A tryptophan on a helix, with an arginine next to it, was the most distinctive residue at this site on FAD:protein FMN transferase from Demequina. The binder facing it was a 67-residue minibinder. All structures and outcomes here were model predictions, so experiments might show something different.

Target: MIVSAHAMAMDFTLDVDDSVDEQLLRETMLHVERDLTWADSVFSTFKADSCVSRLGRGEIAVADCPPAVEQVLDLCAEYSESTANAFTAIRDGGQIDPTGIVKTWAMDRVRWRLDALQARGWLWGCAGDAMVSGIGPEAGRAWRVGIAHPEDRFRSVGAIELGRGRTAIATSGTSIHGDHIWTTTGGAPWYVQASVVGDDLIACDAWATAIVAGGESVALAAQEHGMDVLALRMVDGQVVADRSPGWRWAA

Starting binder: DLERFLQSIFRGAKRVRAREEGGKYHVTLTLAPDMEFDAFDAMMAKRVLMRRFGRNSLDDFDLEVRR

The predicted pose of the binder on its target:
């Protein structure tokens, strides 16, 4: 069964085995959507009355925000430290922008609701970021996740499997319309897209962003932190992939 | 540590306290002031605990919710 929640101007999709009670699933997804909508109300930089926007204008302090704000900022600080500032929640001019991990943080925050379904397996995904539990929809098969082409989201560069080993993937990249991610050295990004596979979706997301921003040295550091990496660059209109030794394409 | 493990499950909770006594788990969730947590949430919280601890009855869990 495939169901969706809509929040943050995005669709979040759950693919879950058919043994789950449909009424239970529908009520669960209403609560998932409620929680995602709440996260958007707190963290959206596009909403003038969000906690993050009010904090950025100096109207409130962190202590006036829900505890989740400090939790997210603490995570951002941890990823900034571990990536040598290739990941950051601080924009030029010192303005706080934690939105780089809010989507995956919110996806992870609702995981317990999905686990409470007591399904044999599920895939929880949004825009190329996914986490899984259990085995795929066919007996003995892992969850198959495609990786979009950096210049065409409807094309695939390949697929990976989740569930038998690793349980999470995140992909970050530059927009089709230009370089909106700056390197830590001040030049254009060497990589146009990075995919990171591991067991912590939030970490995968932060490190994928960091790799696009920080290049090859950050990709090597991600491997030292136990993650598998696919980093893509464009050469003469063709995709060139740098992959860690642990990266495994689906057969 | 039981409390640390349960905190990793219930990330929206401000604090989780727990004890096991006679095969029954007593869990207290302290919620942030703006966190919604209705009767469906309470039932589903017990269901995730059943799965995690290998139990088959909601009666193995006593869940208290505070603000």
């Amino acid at each position: 069964m495939i169901v969706s929640a809509h929040a943050m101007a995005m669709d979040f999709t759950l693919d879950v085995d058919d043994s789950v009670d449909e009424q239970l699933l529908r009520e669960t997804m209403l609560h998932v959507e409620r929680d995602l909508t709440w996260a958007d109300s707190v963290f959206s930089t596009f909403k003038a009355d969000s906690c993050v926007s009010r904090l950025g204008r100096g109207e409130i302090a962190v202590a006036d925000c829900p505890p989740a704000v400090e939790q997210v900022l603490d995570l951002c600080a941890e990823y900034s430290e571990s990536t040598a500032n290739a990941f950051t929640a601080i924009r030029d001019g010192g303005q706080i922008d934690p939105t780089g991990i809010v989507k995956t943080w919110a996806m992870d925050r609702v995981r317990w609701r999905l686990d409470a379904l007591q399904a044999r397996g599920w895939l929880w995904g949004c825009a190329g970021d996914a986490m899984v539990s259990g085995i795929g929809p066919e007996a003995g098969r892992a969850w198959r996740v495609g990786i979009a082409h950096p210049e065409d989201r409807f094309r695939s560069v390949g697929a990976i499997e989740l569930g038998r080993g690793r349980t999470a993937i995140a992909t970050s990249g530059t927009s089709i319309h230009g370089d909106h991610i700056w390197t830590t050295t001040g030049g254009a990004p060497w990589y146009v897209q990075a995919s990171v596979v591991g067991d912590d979706l939030i970490a995968c997301d932060a490190w994928a962003t960091a790799i696009v921003a920080g290049g090859e040295s950050v990709a090597l550091a991600a491997q030292e932190h136990g993650m598998d990496v696919l980093a893509l660059r464009m050469v003469d209109g063709q995709v060139v992939a740098d992959r860690s030794p642990g990266w495994r394409w689906a057969a | 540590d039981l409390e640390r493990f349960l905190q990793s499950i219930f990330r929206g909770a401000k604090r989780v306290r727990a004890r096991e006594e006679g095969g029954k788990y007593h869990v207290t969730l302290t919620l942030a002031p703006d966190m919604e947590f209705d009767a469906f949430d309470a039932m589903m919280a017990k269901r995730v605990l059943m799965r995690r601890f290998g139990r088959n009855s909601l009666d193995d869990f006593d869940l208290e919710v505070r603000r």

That tryptophan was the target's Trp112, contacted by the binder's Phe10 and Phe37. The binder's second helix lay against target residues from Leu24 to His31 and from Arg113 to Gln118. Each variant was built on the best design so far, the reference, and compared with it.

Changing binder aspartate 34 to glycine and arginine 47 to lysine likely made a far poorer binder. The loop aspartate had hydrogen-bonded to the target's Trp38 and rested on Pro66, while glycine only grazed Trp38. Arg47, on the second helix, had packed against the target's Ala116 and hydrogen-bonded to it and Gln118, but lysine kept no steady contact. Either loss could have been responsible.

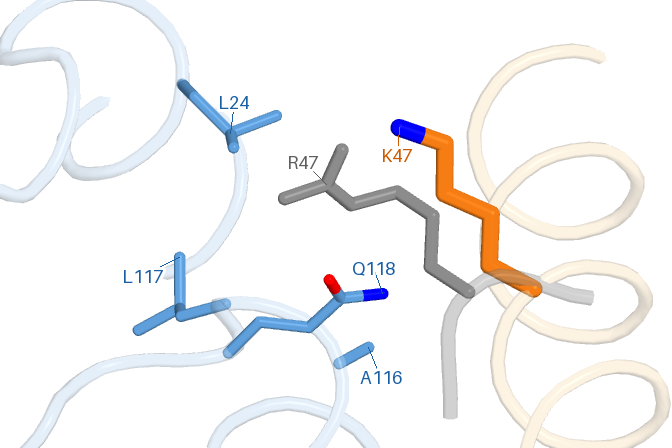
Arginine 47 to lysine near target Ala116 and Gln118, with the old side chain gray, the new one orange and target residues blue. Throughout, dashed lines are the polar contacts of just the one model drawn; the text goes by what most predictions agree on, which may be fewer bonds.

With glutamate 36 changed to glutamine and phenylalanine 37 to aspartate, the binder was predicted to bind much worse. In this loop, Glu36 had formed a salt bridge with the target's Arg34, which neutral glutamine hardly touched. Aspartate did not replace the ring's contact with Trp112, so a charge pair and a hydrophobic contact disappeared together.

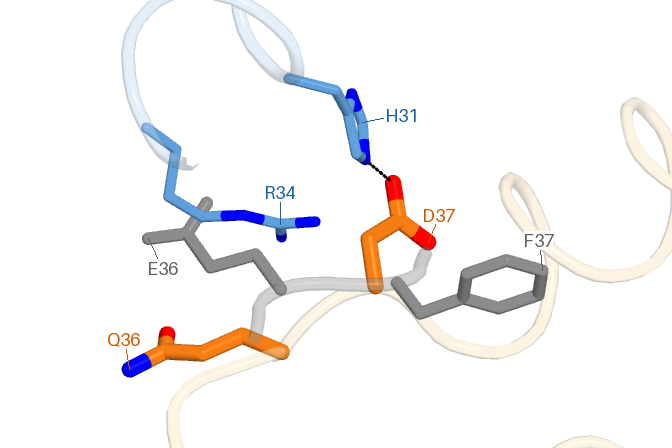
Glutamate 36 to glutamine and phenylalanine 37 to aspartate near target His31 and Arg34, with the old binder laid onto the new pose.

The modeled complex suggested that phenylalanine 40 to glutamine, with aspartate 41 to leucine, greatly loosened binding. On the second helix, Phe40 had covered the target's Leu24, Glu27, Thr28 and His31, and Asp41 had paired with its Arg34 and Arg113. The variant could not be placed reliably, leaving its contacts unknown. Losing both a broad ring and a charge between two arginines was a plausible cause.

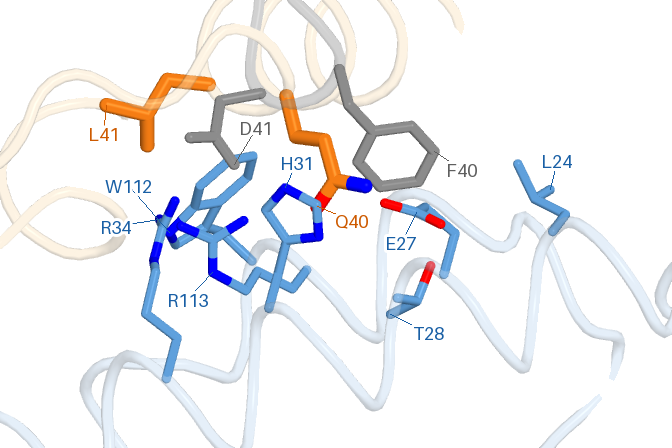
Phenylalanine 40 to glutamine and aspartate 41 to leucine, laid onto the earlier pose near target Leu24, His31, Arg34 and Arg113.

As for glycine 12 to isoleucine, the prediction was tighter binding. The loop glycine had only brushed the target's Arg109, whereas isoleucine packed against both Arg109 and Trp112. The binder's Val48 also reached Trp112. A branched hydrocarbon probably suited the indole and the arginine's nonpolar stem, and this variant became the reference.

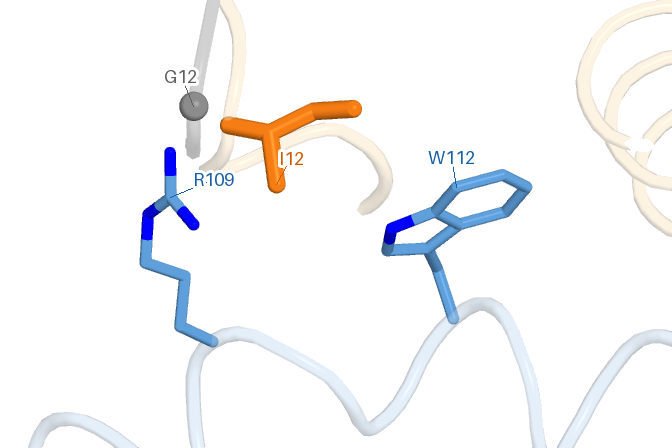
Glycine 12 to isoleucine beside target Arg109 and Trp112.

In silico, methionine 44 to glutamine plus arginine 51 to phenylalanine raised affinity. Both sat on the second helix. Methionine had rested on the target's Leu24 and Ala116, while glutamine hydrogen-bonded to Thr28 and Arg113 and packed against Trp112, Arg113 and Ala116. Phe51 lay against the target's Asp115 and Gln118, where arginine had made only glancing contact. Either the amide's bonds or the ring's packing could have helped, and both edits were carried forward.

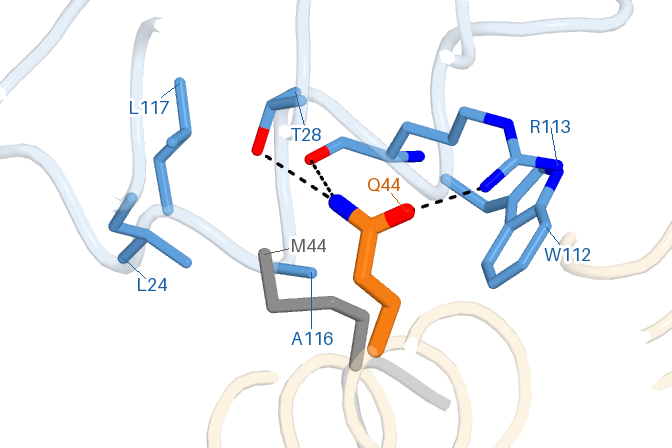
Methionine 44 to glutamine among target Leu24, Thr28, Trp112, Arg113 and Ala116.

With lysine 14 changed to tyrosine, the modeled binder held the target about as firmly. Both side chains, on the first strand, leaned on the target's Pro67, so the ring apparently offered little beyond the lysine's hydrocarbon chain. The reference kept lysine.

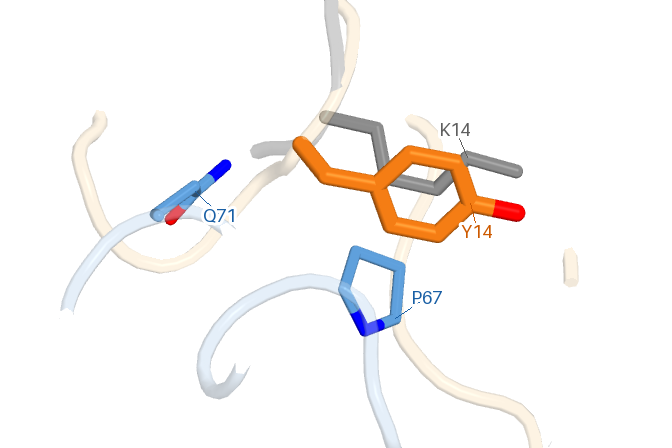
Lysine 14 to tyrosine near target Pro67 and Gln71.

Changing phenylalanines 37 and 40 to tyrosine likely gave a much weaker binder than the reference. Phe37 had by then been only skimming the target's Trp112, and Tyr37 made no steady contact. Tyr40 kept the old packing and added hydrogen bonds to the target's Leu24 backbone and Thr28. The contacts did not explain so large a drop, although burying a hydroxyl can cost more than its bonds repay.

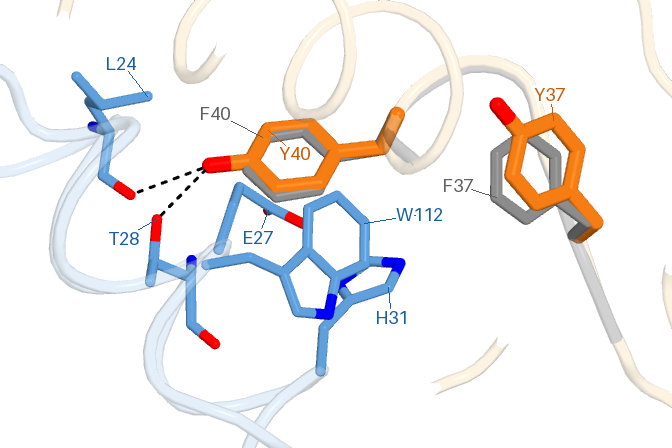
Phenylalanines 37 and 40 to tyrosine, with target Leu24, Glu27, Thr28, His31 and Trp112.

When glutamate 36 became aspartate and arginine 47 became leucine, the binder was expected to bind far worse. The shorter acid still touched the target's Arg34 but lost the salt bridge. Leucine stayed against Ala116 without the hydrogen bonds to it and Gln118. Together with the earlier glutamine and lysine edits, this suggested that reach and bonding groups mattered as well as charge, though neither position was ever changed alone.

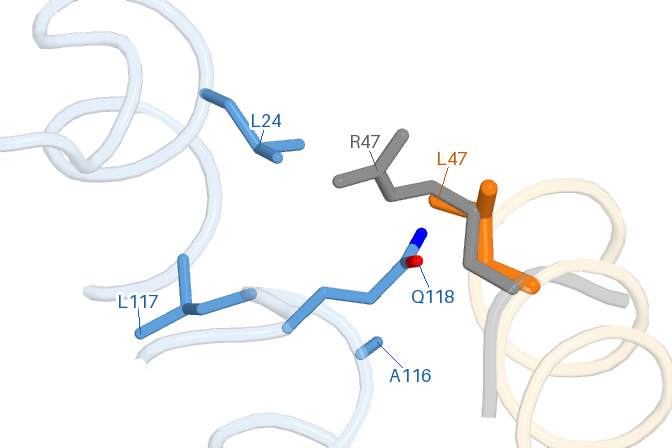
Arginine 47 to leucine near target Ala116, Leu117 and Gln118.

The model suggested that threonine 30 to isoleucine, with arginine 52 to histidine, tightened binding. Position 30, on the second strand, had no steady target contact before or after. On the second helix, histidine replaced a salt bridge to the target's Asp115 with a hydrogen bond. That exchange did not obviously explain the gain, and isoleucine might have helped by favoring the strand. The pair entered the reference.

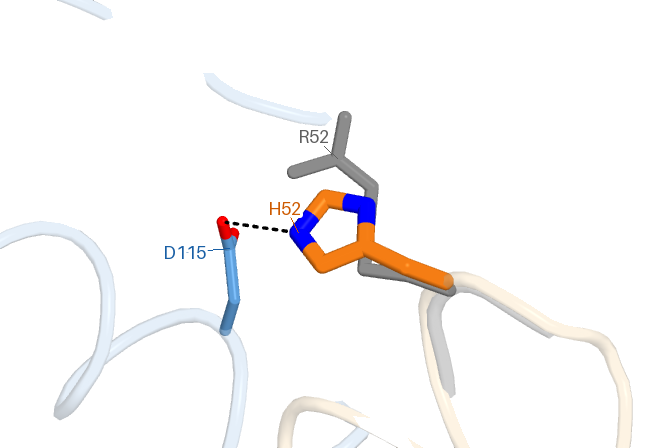
Arginine 52 to histidine beside target Asp115.

For phenylalanine 5 to tyrosine with leucine 63 to valine, predicted binding was much like the reference's. These positions, on the first helix and third strand, had no steady target contact in either form. Neither edit was kept.

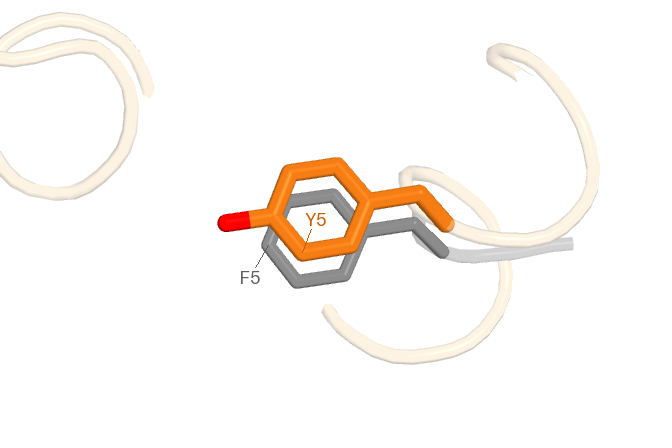
Phenylalanine 5 to tyrosine, with no target residue close enough to draw.

In silico, aspartate 38 to glutamate lowered affinity. This loop aspartate had hydrogen-bonded to the target's His31 and formed a salt bridge with Arg34. Glutamate held neither, and the binder's Glu36 also lost its packing on Arg34. Since the charge was unchanged, the extra methylene probably put the carboxylate out of position.

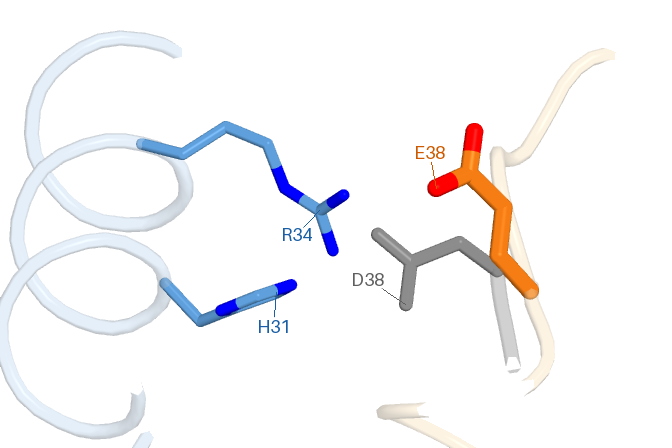
Aspartate 38 to glutamate near target His31 and Arg34.

With alanine 32 changed to aspartate, the binder's predicted hold was about as firm as before. Alanine in this loop had scarcely reached the target's Pro67, and aspartate rested against it. Proline offered no partner for the charge, which may be why the added contact brought no gain. Alanine stayed.

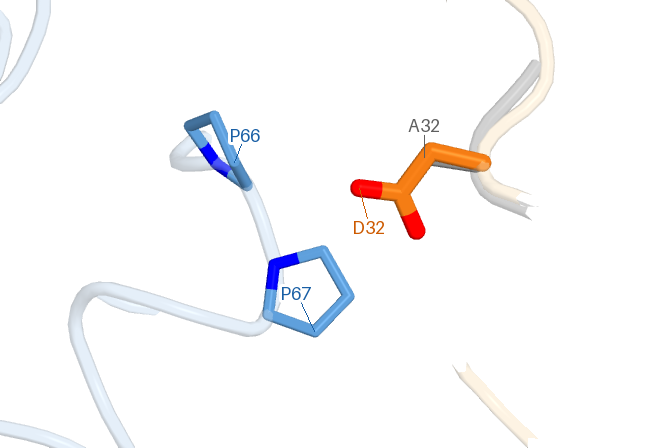
Alanine 32 to aspartate near target Pro66 and Pro67.

Phenylalanine 40 to valine, together with valine 48 to isoleucine, likely made a far poorer binder. Val40 reached the target's Glu27 and His31 but no longer Leu24 or Thr28. Further along the helix, Ile48 kept Asp115 and Ala116 but lost Trp112. The binder's Met43 picked up Leu24, apparently without compensating. Losing the ring was a reasonable suspect, but the edits were not separated.

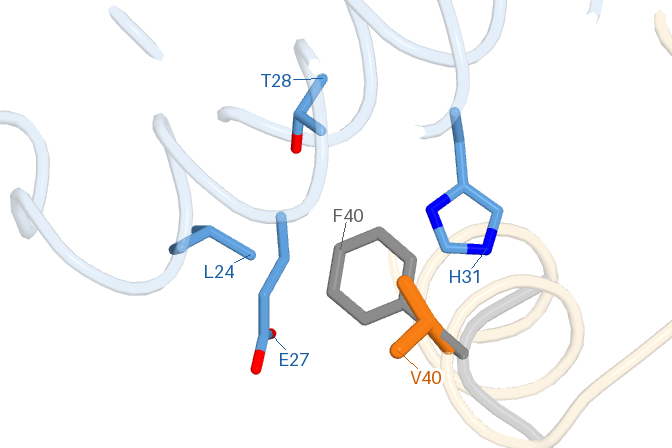
Phenylalanine 40 to valine against target Leu24, Glu27, Thr28 and His31.

When valine 48 alone became alanine, the binder was expected to bind about equally well. Alanine still touched the target's Trp112 but gave up Asp115 and Ala116, and the binder's Gln44 and Arg47 each lost a hydrogen bond to target backbone. Those contacts seemed individually minor. The reference retained valine.

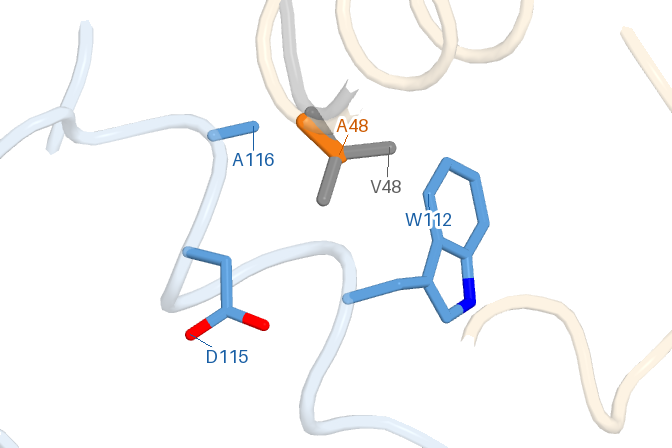
Valine 48 to alanine near target Trp112, Asp115 and Ala116.

The modeled complex suggested that arginine 11 to asparagine, with aspartate 41 to tryptophan, sharply loosened binding. Arg11, in a loop, had packed against the target's Asp108 and Arg109 and formed a salt bridge with Asp108, to which asparagine only hydrogen-bonded. Trp41 reached Trp112 but gave up the salt bridges to Arg34 and Arg113, and the binder's Phe10 lost Trp112. The new contacts presumably could not replace the charge pairs.

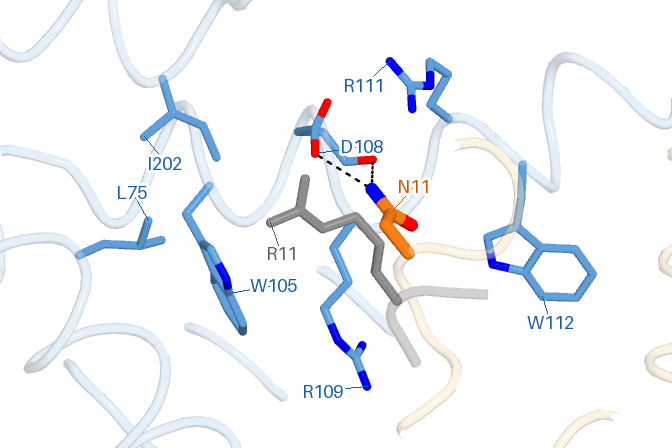
Arginine 11 to asparagine near target Asp108, Arg109 and Trp112.

The best design overall carried isoleucines at 12 and 30, glutamine at 44, phenylalanine at 51 and histidine at 52. It was predicted to bind far better than the start, with a confidently modeled interface.

Final binder: DLERFLQSIFRIAKRVRAREEGGKYHVTLILAPDMEFDAFDAMQAKRVLMFHFGRNSLDDFDLEVRR

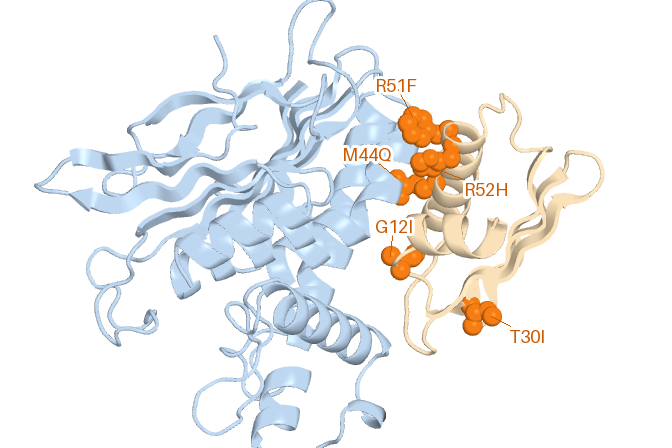
The whole final complex, with the target pale blue, the binder pale orange and side chains that differ from the start as orange spheres.

The predictions favored nonpolar packing around the target's Trp112, from binder Phe10, Ile12 and position 48, where alanine sufficed. They also favored acids facing the target's Arg34: glutamate at 36, the shorter aspartate at 38, and aspartate at 41, which reached Arg113 too. Single edits supported Ile12 and Asp38, whereas most other preferences rested on paired edits.

Elsewhere, the favored binder had phenylalanine at 40 across the target's Leu24 to His31, glutamine at 44 between Thr28 and Arg113, and arginines at 11 and 47 facing Asp108 and the Ala116 backbone. Phe51 and His52 met the target's Asp115, while the edits beside its Pro67 made little difference. The predictions argued against changing the length or charge of the acids facing Arg34, replacing Arg47, or putting a smaller or more polar side chain at 40.